Client: The target is an anti-sigma factor antagonist from the Bacteroidota/Chlorobiota group: MINITKESEKNIHIIKVEGDVDAASSIYLDKAISEALSLGQKRVLIDCNQLEYISSAGLGVFMSYIQDFENSDSRFVLFGLSDRVAGVFEILGLDQLLTIVKTKEEALIRVSNEI

The starting nanobody, numbered sequentially along its chain, is: QVQLQESGGGLVQPGGSLRLSCIASGRTSGIAIMGWFRQVPGKERTFVSGIYLPRDRTYYVNSVKGRFTISRDRAKNTVYLQMNSLKPEDTAVYYCAAFGEDSTEPYWGQGTQVTVSS

Modelled complex:
């Protein structure tokens, strides 16, 4: 079961992902990210504190948007991954290509920092 | 199960090009991601490039972006890595990997050696 909630804090768009992201549910994550891009959001956070499981299909969603965010000069930061889920990101090298931090506070700094 | 067979490695001069191929066989319908990794002796295997098959979306580590292109031939169950502008630091054994859509553990190929040397 997946649940996706969207919030705004000033100029920051926050996508909260809860539950499992697998082949069947990954479409909902995909839609949330694609909507943020199409609306021109420059600062996007993914709140992963309630993300319990992610499969390769789910990781593929994040992979799909790396170049799009680079091309649009947008900031894209994930936070709150459990150690187990973070290990899955490392297998595919996503920890090197995505900005992943531990806490929302760190994420807010990263997405706001121009240096 | 899924079996992966790489080919196309070899010896090439700096600035040269190679095209790697990876043929997937077996139960391939559930594969979500195919990718290329590389390994230098004494170091861990590192990610190079991947393709998310449902949407044909590709990504690359920064060191190869603009020089390498991953692609696939759906009819042949084959993924390619076109490697251009090769540098000595690209020298490694290149491995194909396939990731099942509901799994995080990949299937690996046997590897193919790429050597960039003058």
């Amino acid at each position: 079961m997946i649940n996706i909630t969207k919030e705004s804090e000033k100029n920051i768009h926050i996508i909260k992902v809860e539950g499992d992201v697998d082949a069947a549910s990954s479409i909902y994550l995909d839609k949330a990210i694609s909507e943020a891009l199409s609306l021109g959001q420059k600062r996007v956070l993914i709140d992963c504190n309630q993300l319990e499981y992610i499969s390769s299909a789910g990781l593929g969603v994040f992979m799909s948007y790396i170049q799009d965010f680079e091309n649009s000069d947008s900031r894209f930061v994930l936070f709150g991954l459990s150690d187990r889920v973070a290990g899955v990101f490392e297998i595919l090298g996503l920890d090197q290509l995505l900005t992943i931090v531990k806490t929302k506070e760190e994420a807010l700094i990263r997405v706001s920092n121009e240096i | 199960q899924v079996q992966l067979q790489e080919s196309g490695g070899g010896l090439v001069q700096p600035g040269g090009s190679l095209r790697l191929s990876c043929i997937a066989s077996g139960r391939t319908s559930g594969i979500a991601i195919m990718g290329w990794f590389r390994q230098v002796p004494g170091k861990e295997r590192t990610f190079v490039s991947g393709i998310y098959l449902p949407r044909d979306r590709t990504y690359y580590v920064n060191s190869v972006k603009g020089r390498f292109t991953i692609s696939r031939d759906r009819a042949k169950n084959t993924v390619y890595l076109q490697m251009n502008s090769l540098k000595p630091e690209d020298t490694a054994v290149y491995y194909c990997a396939a990731f099942g859509e509901d799994s995080t553990e990949p299937y690996w190929g046997q590897g193919t050696q790429v050597t960039v040397s003058s």

Consultant: All structures and outcomes here are computed by structure prediction, and none is measured.

Client: The first round mutates the binder's F to E at position 99, in CDR3. What does that do?

Consultant: F99 rests against the target's I91 and L92. Predicted binding is far weaker with glutamate, and no reliable pose emerges. A charge probably cannot replace a ring on this hydrophobic patch.

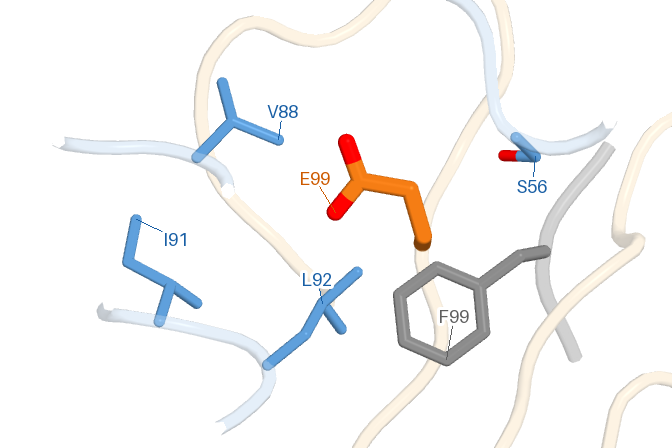
F to E at position 99 near target I91 and L92, with the old side chain gray, the new one orange and target residues blue. These views use one predicted model apiece and draw its polar contacts as dashes; the description keeps to bonds found in a majority of the models.

Client: What about Y to F at position 52, in CDR2?

Consultant: Y52 lies over the target's helical G60. Predicted binding is stronger, so this becomes the running best. F52 keeps G60 and also reaches M63. Glycine leaves a flat spot on a helix, which plausibly suits a ring without a polar hydroxyl.

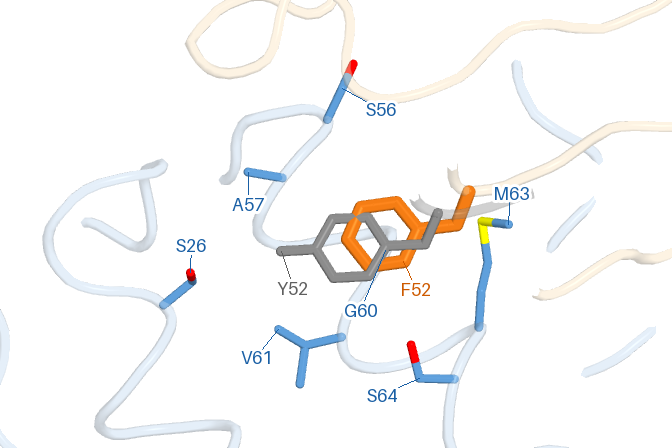
Y to F at position 52, with target G60 and M63.

Client: And F to L at position 52?

Consultant: The ring covers the target's G60 and M63. Leucine gives weaker predicted binding, so F52 stays. L52 trades M63 for S64, while the binder's R55 loses its salt bridge to target D30 and its Y59 leaves target L94. A smaller, branched side chain may support this loop less well.

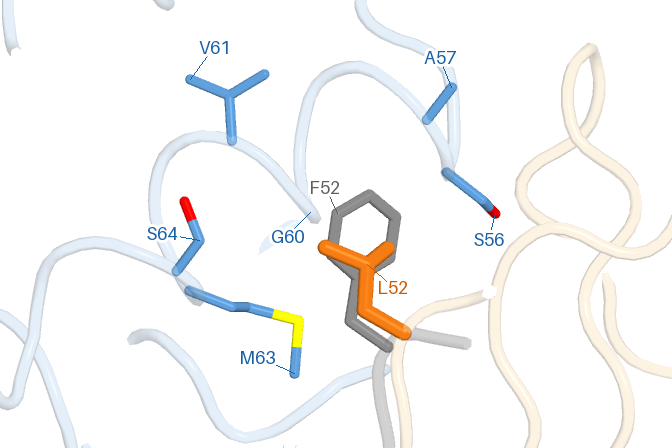
F to L at position 52, with target G60, M63 and S64.

Client: Next come A to P at position 32, R to F at position 57 and D to L at position 102.

Consultant: A32, in CDR1, touches target S56. R57 lies against target S64, hydrogen-bonds to its backbone and pairs with D68. D102 hydrogen-bonds with target A23 and Y53, close to the like-charged D22. Together the mutations make predicted binding far weaker.

P32 adds target A57, but F57 only leans on M63 and S64, and L102 has no lasting contact. The binder's E101 and S103 also lose backbone bonds to target residues 55 to 57. Those polar losses may explain the drop, though no single mutation can be blamed.

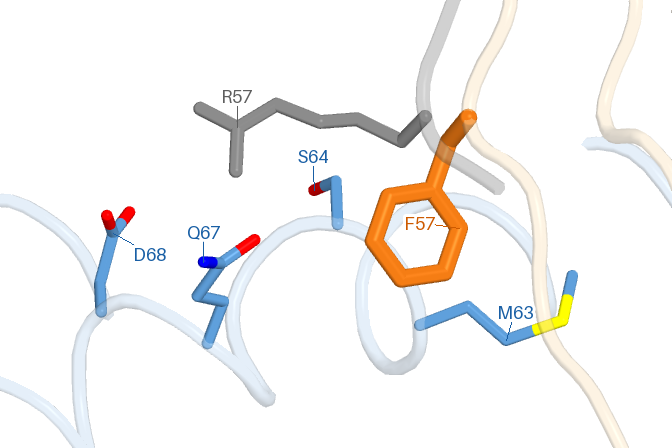
R to F at position 57, with target M63, S64 and D68.

Client: How about A to S at position 32, R to K at position 55 and G to D at position 100?

Consultant: A32 sits against target S56, which G100 only grazes. R55 pairs with target D30 and touches S64. The trio strengthens predicted binding and joins the running best. S32 and the backbone of D100 now hydrogen-bond to S56, while K55 keeps its contacts and adds a hydrogen bond to S64. Better pairing with these serines may help, but the credit is shared.

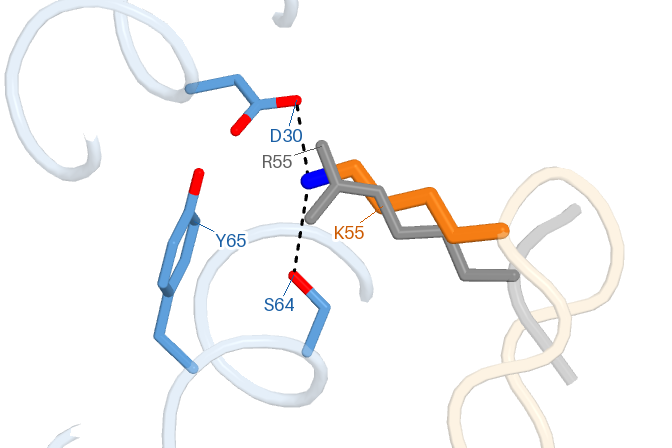
R to K at position 55, with target D30, S64 and Y65.

Client: Then K to D at position 55?

Consultant: K55 bonds with the target's D30 and S64. Predicted binding falls sharply, and the placement becomes uncertain. Arginine and lysine both complement D30, whereas aspartate would probably repel it.

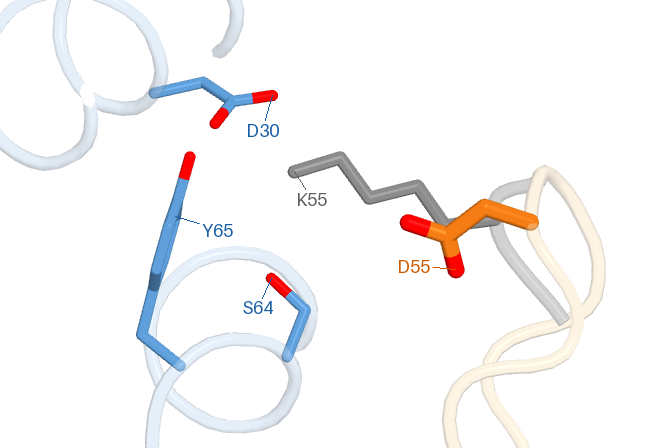
K to D at position 55, overlaid on the earlier pose, with target D30, S64 and Y65.

Client: What happens with R to L at position 57?

Consultant: R57 holds the target's S64 backbone and forms a salt bridge with D68. The result is much weaker predicted binding. Leucine still touches S64 but makes neither polar bond, suggesting that hydrophobic contact alone is not enough here.

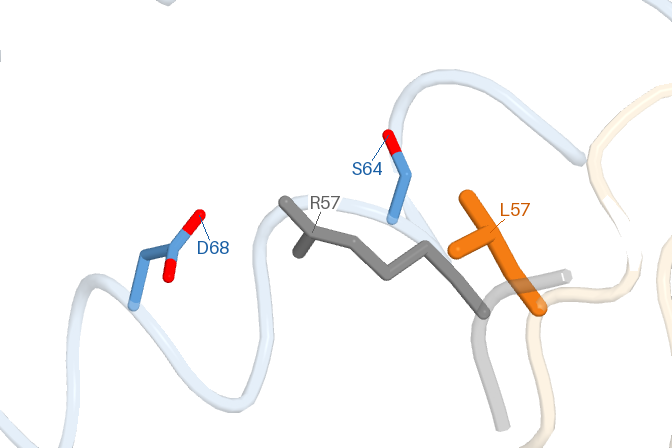
R to L at position 57, with target S64 and D68.

Client: And Y to E at position 59, in CDR2?

Consultant: Y59 contacts target M63 and L97 and hydrogen-bonds to the backbone of L92. Predicted binding comes out stronger, and E59 is carried forward. It lies along M63 and I66 and hydrogen-bonds to Q67. Elsewhere, the binder's F52 gains target S64 and its T104 leaves target S55. Glutamate's carbon stem may preserve packing while its tip finds a polar partner.

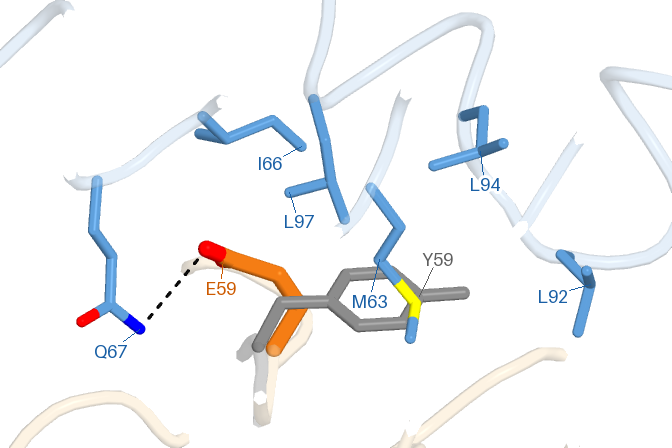
Y to E at position 59, with target M63, I66, Q67 and L92.

Client: This round changes E to V at position 101, S to T at position 103 and T to Q at position 104.

Consultant: All are in CDR3. E101 touches target A23 and bonds through its backbone to S55 and A57. S103 pairs backbones with target S56, and T104 meets V88. Predicted binding is much weaker, with no dependable pose. Branching near the backbone might distort the loop, but the mutations cannot be separated.

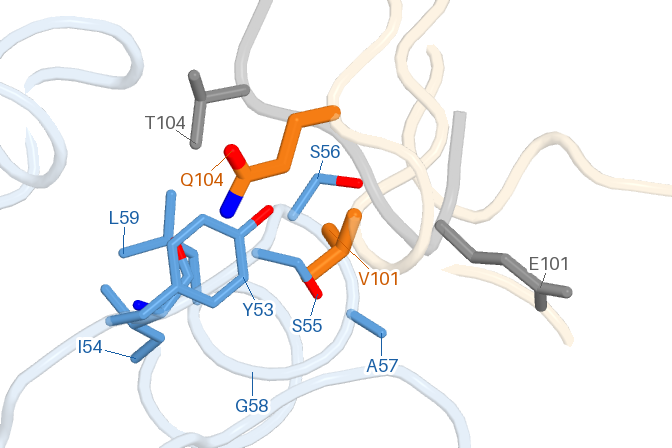
E to V at position 101 and T to Q at position 104, overlaid on the earlier pose, with target residues 53 to 59.

Client: What about E to Q at position 101 alone?

Consultant: E101 has those same contacts with target A23, S55 and A57. Predicted binding is essentially unchanged, so the running best keeps glutamate. Q101 preserves them all, which suggests the charge is dispensable.

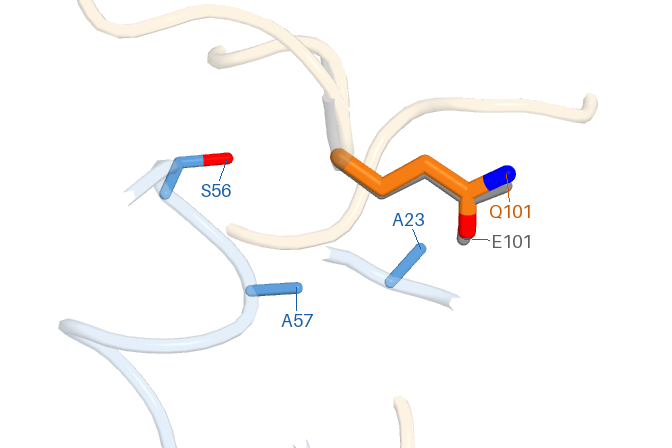
E to Q at position 101, with target A23, S56 and A57.

Client: And F to V at position 99?

Consultant: F99 now spans the target's S56, I91 and L92. Valine leaves predicted binding far weaker and the pose unresolved. Since both valine and glutamate fare badly, the site seems to need the ring's reach as well as its hydrophobicity.

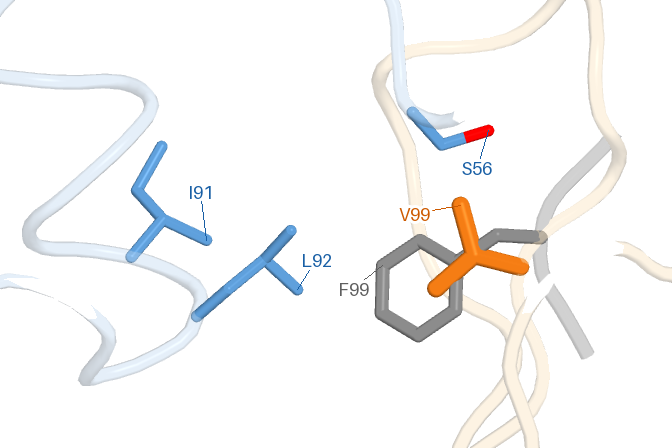
F to V at position 99, with target S56, I91 and L92.

Client: Next is D to L at position 100.

Consultant: D100 bonds to target S56 through its backbone. Predicted binding holds about level, and D100 stays. Leucine makes the same bond, so the side chain probably matters little. The binder's S32 and I33 lose S56, perhaps offset by new packing from its I33, F37 and F47.

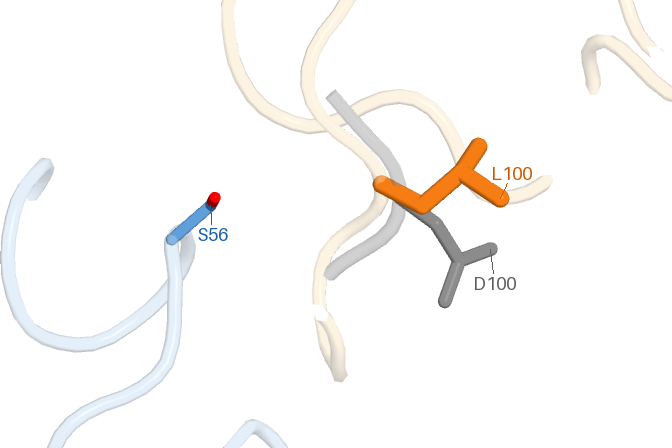
D to L at position 100, with target S56.

Client: What does D to E at position 102 do?

Consultant: D102 sits near target D22, hydrogen-bonds to the backbone of A23 and uses its own backbone to bond with Y53. This mutation weakens predicted binding. E102 keeps Y53 and the unfavorable charge pairing, but only rests against A23. The extra carbon may spoil that hydrogen bond's geometry.

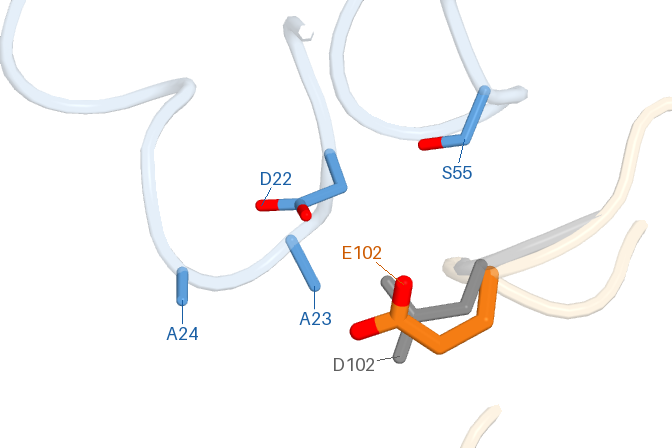
D to E at position 102, with target D22 and A23.

Client: Now G to D at position 30, S to A at position 32 and E to Y at position 59?

Consultant: The binder's G30 has no persistent contact, S32 bonds to target S56, and E59 meets M63, I66 and Q67. The combination has weaker predicted binding. D30 on the binder stays unengaged, and Y59 packs more widely, exchanging its bond to Q67 for one to L92. A32, F99 and D100 all lose target S56. That loosening may contribute, though no mutation is isolated.

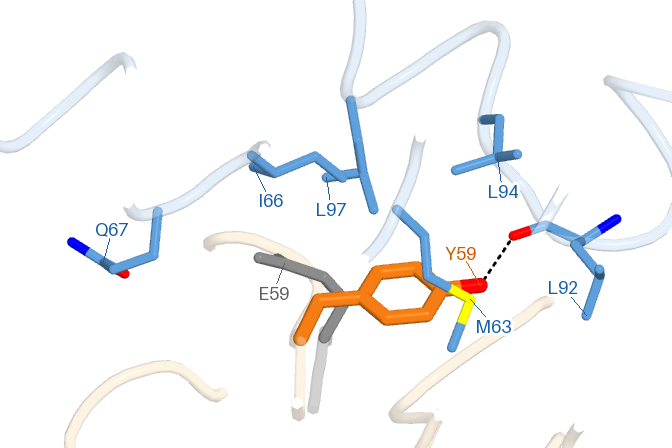
E to Y at position 59, with target M63, I66, Q67 and L92.

Client: And S to E at position 32?

Consultant: S32 hydrogen-bonds to target S56. With glutamate, predicted binding is weaker. E32 presses on S56 and A57 without that bond, and packing shifts around the binder's I33, F37, F52 and F99. A small side chain probably fits better.

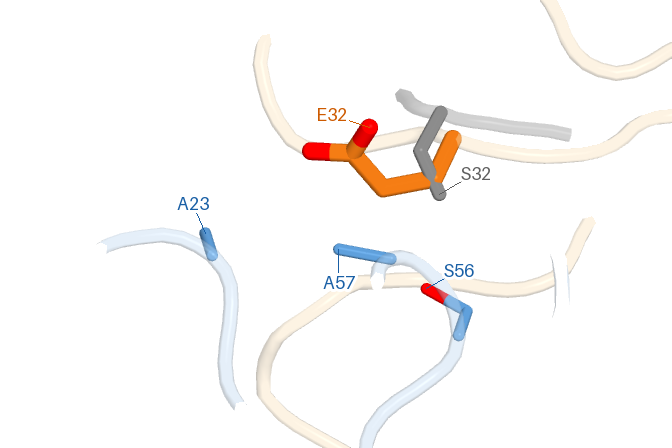
S to E at position 32, with target A23, S56 and A57.

Client: What about I to L at position 33, F to I at position 52 and E to Q at position 101?

Consultant: I33 touches target S56 and L92, F52 covers G60, V61 and S64, and E101 engages A23, S55 and A57. Predicted binding drops steeply, leaving no trustworthy pose. Q101 alone is neutral, so suspicion falls on the reshaped packing at 33, 52 or both.

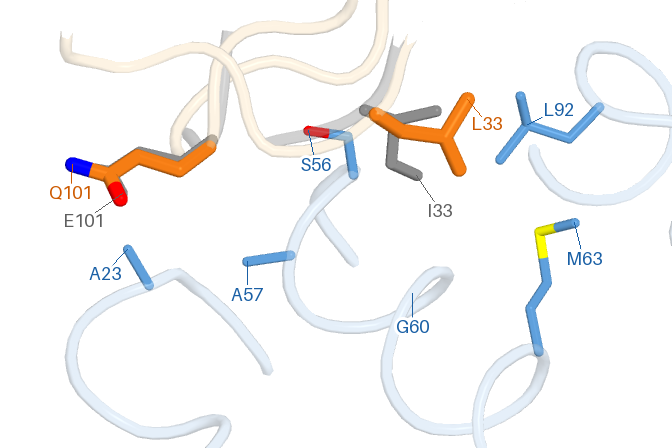
E to Q at position 101 and I to L at position 33, with target A23, S56 and L92.

Client: Then G to S at position 50, F to W at position 99 and D to T at position 102?

Consultant: G50 just brushes target M63, F99 contacts S56, I91 and L92, and D102 bonds with A23 and Y53. Far weaker predicted binding follows, without a settled pose. Crowding at 50 or 99, or lost bonding at 102, could each be responsible.

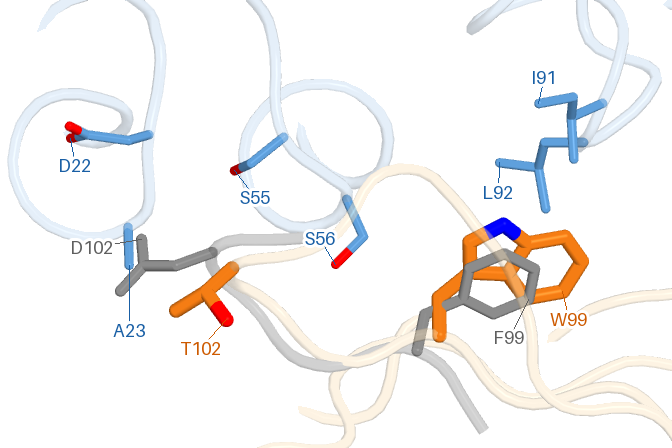
F to W at position 99 and D to T at position 102, with target A23, I91 and L92.

Client: And F to G at position 52?

Consultant: F52 lies across the target's G60, V61 and S64. Glycine makes predicted binding much weaker and the pose unreliable. Removing the ring presumably leaves a gap over the helix and a floppier CDR2.

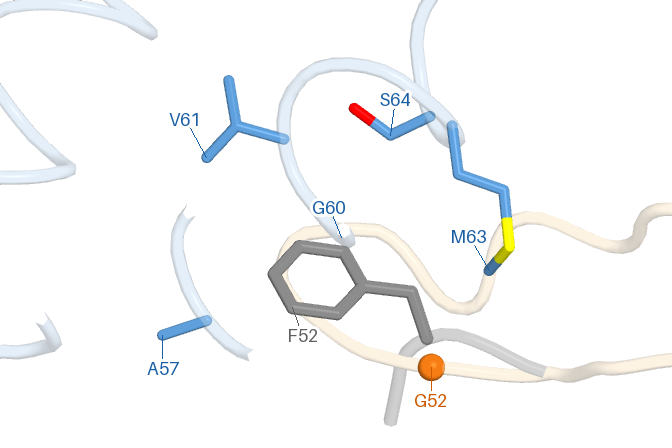
F to G at position 52, overlaid on the earlier pose, with target G60, V61 and S64.

Client: Which design is best overall?

Consultant: The running best from round eight, carrying S32, F52, K55, E59 and D100. Its modelled interface is confident, and predicted binding is far stronger than at the start. Its sequence is: QVQLQESGGGLVQPGGSLRLSCIASGRTSGISIMGWFRQVPGKERTFVSGIFLPKDRTEYVNSVKGRFTISRDRAKNTVYLQMNSLKPEDTAVYYCAAFDEDSTEPYWGQGTQVTVSS

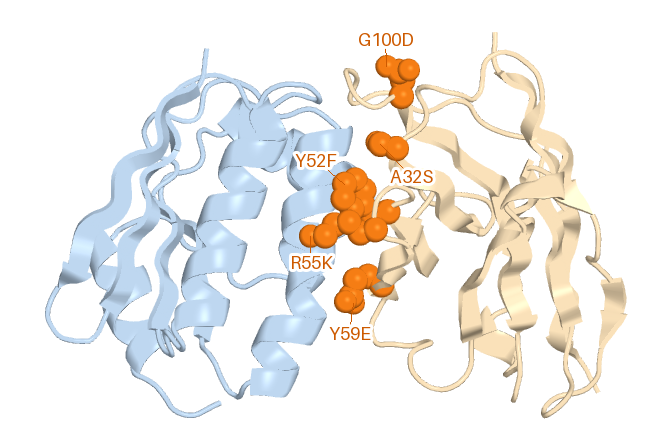
The final complex, with the target pale blue, the binder pale orange and changed side chains as orange spheres.

Client: So what does this target want from a binder?

Consultant: The predictions favor phenylalanine at binder position 99 against target I91 and L92, and at 52 over G60. They favor positive charges at 55 and 57, facing target D30 and D68, and glutamate at 59 reaching Q67. Around target residues 53 to 57, they favor a small hydrogen-bonding residue at binder position 32 and intact CDR3 backbone bonds, with aspartate at 102. Position 100 tolerates leucine, and 101 glutamine. They disfavor shrinking either ring, acid at 55 or 99, hydrophobic replacements at 57, and lengthening 32 or 102 to glutamate.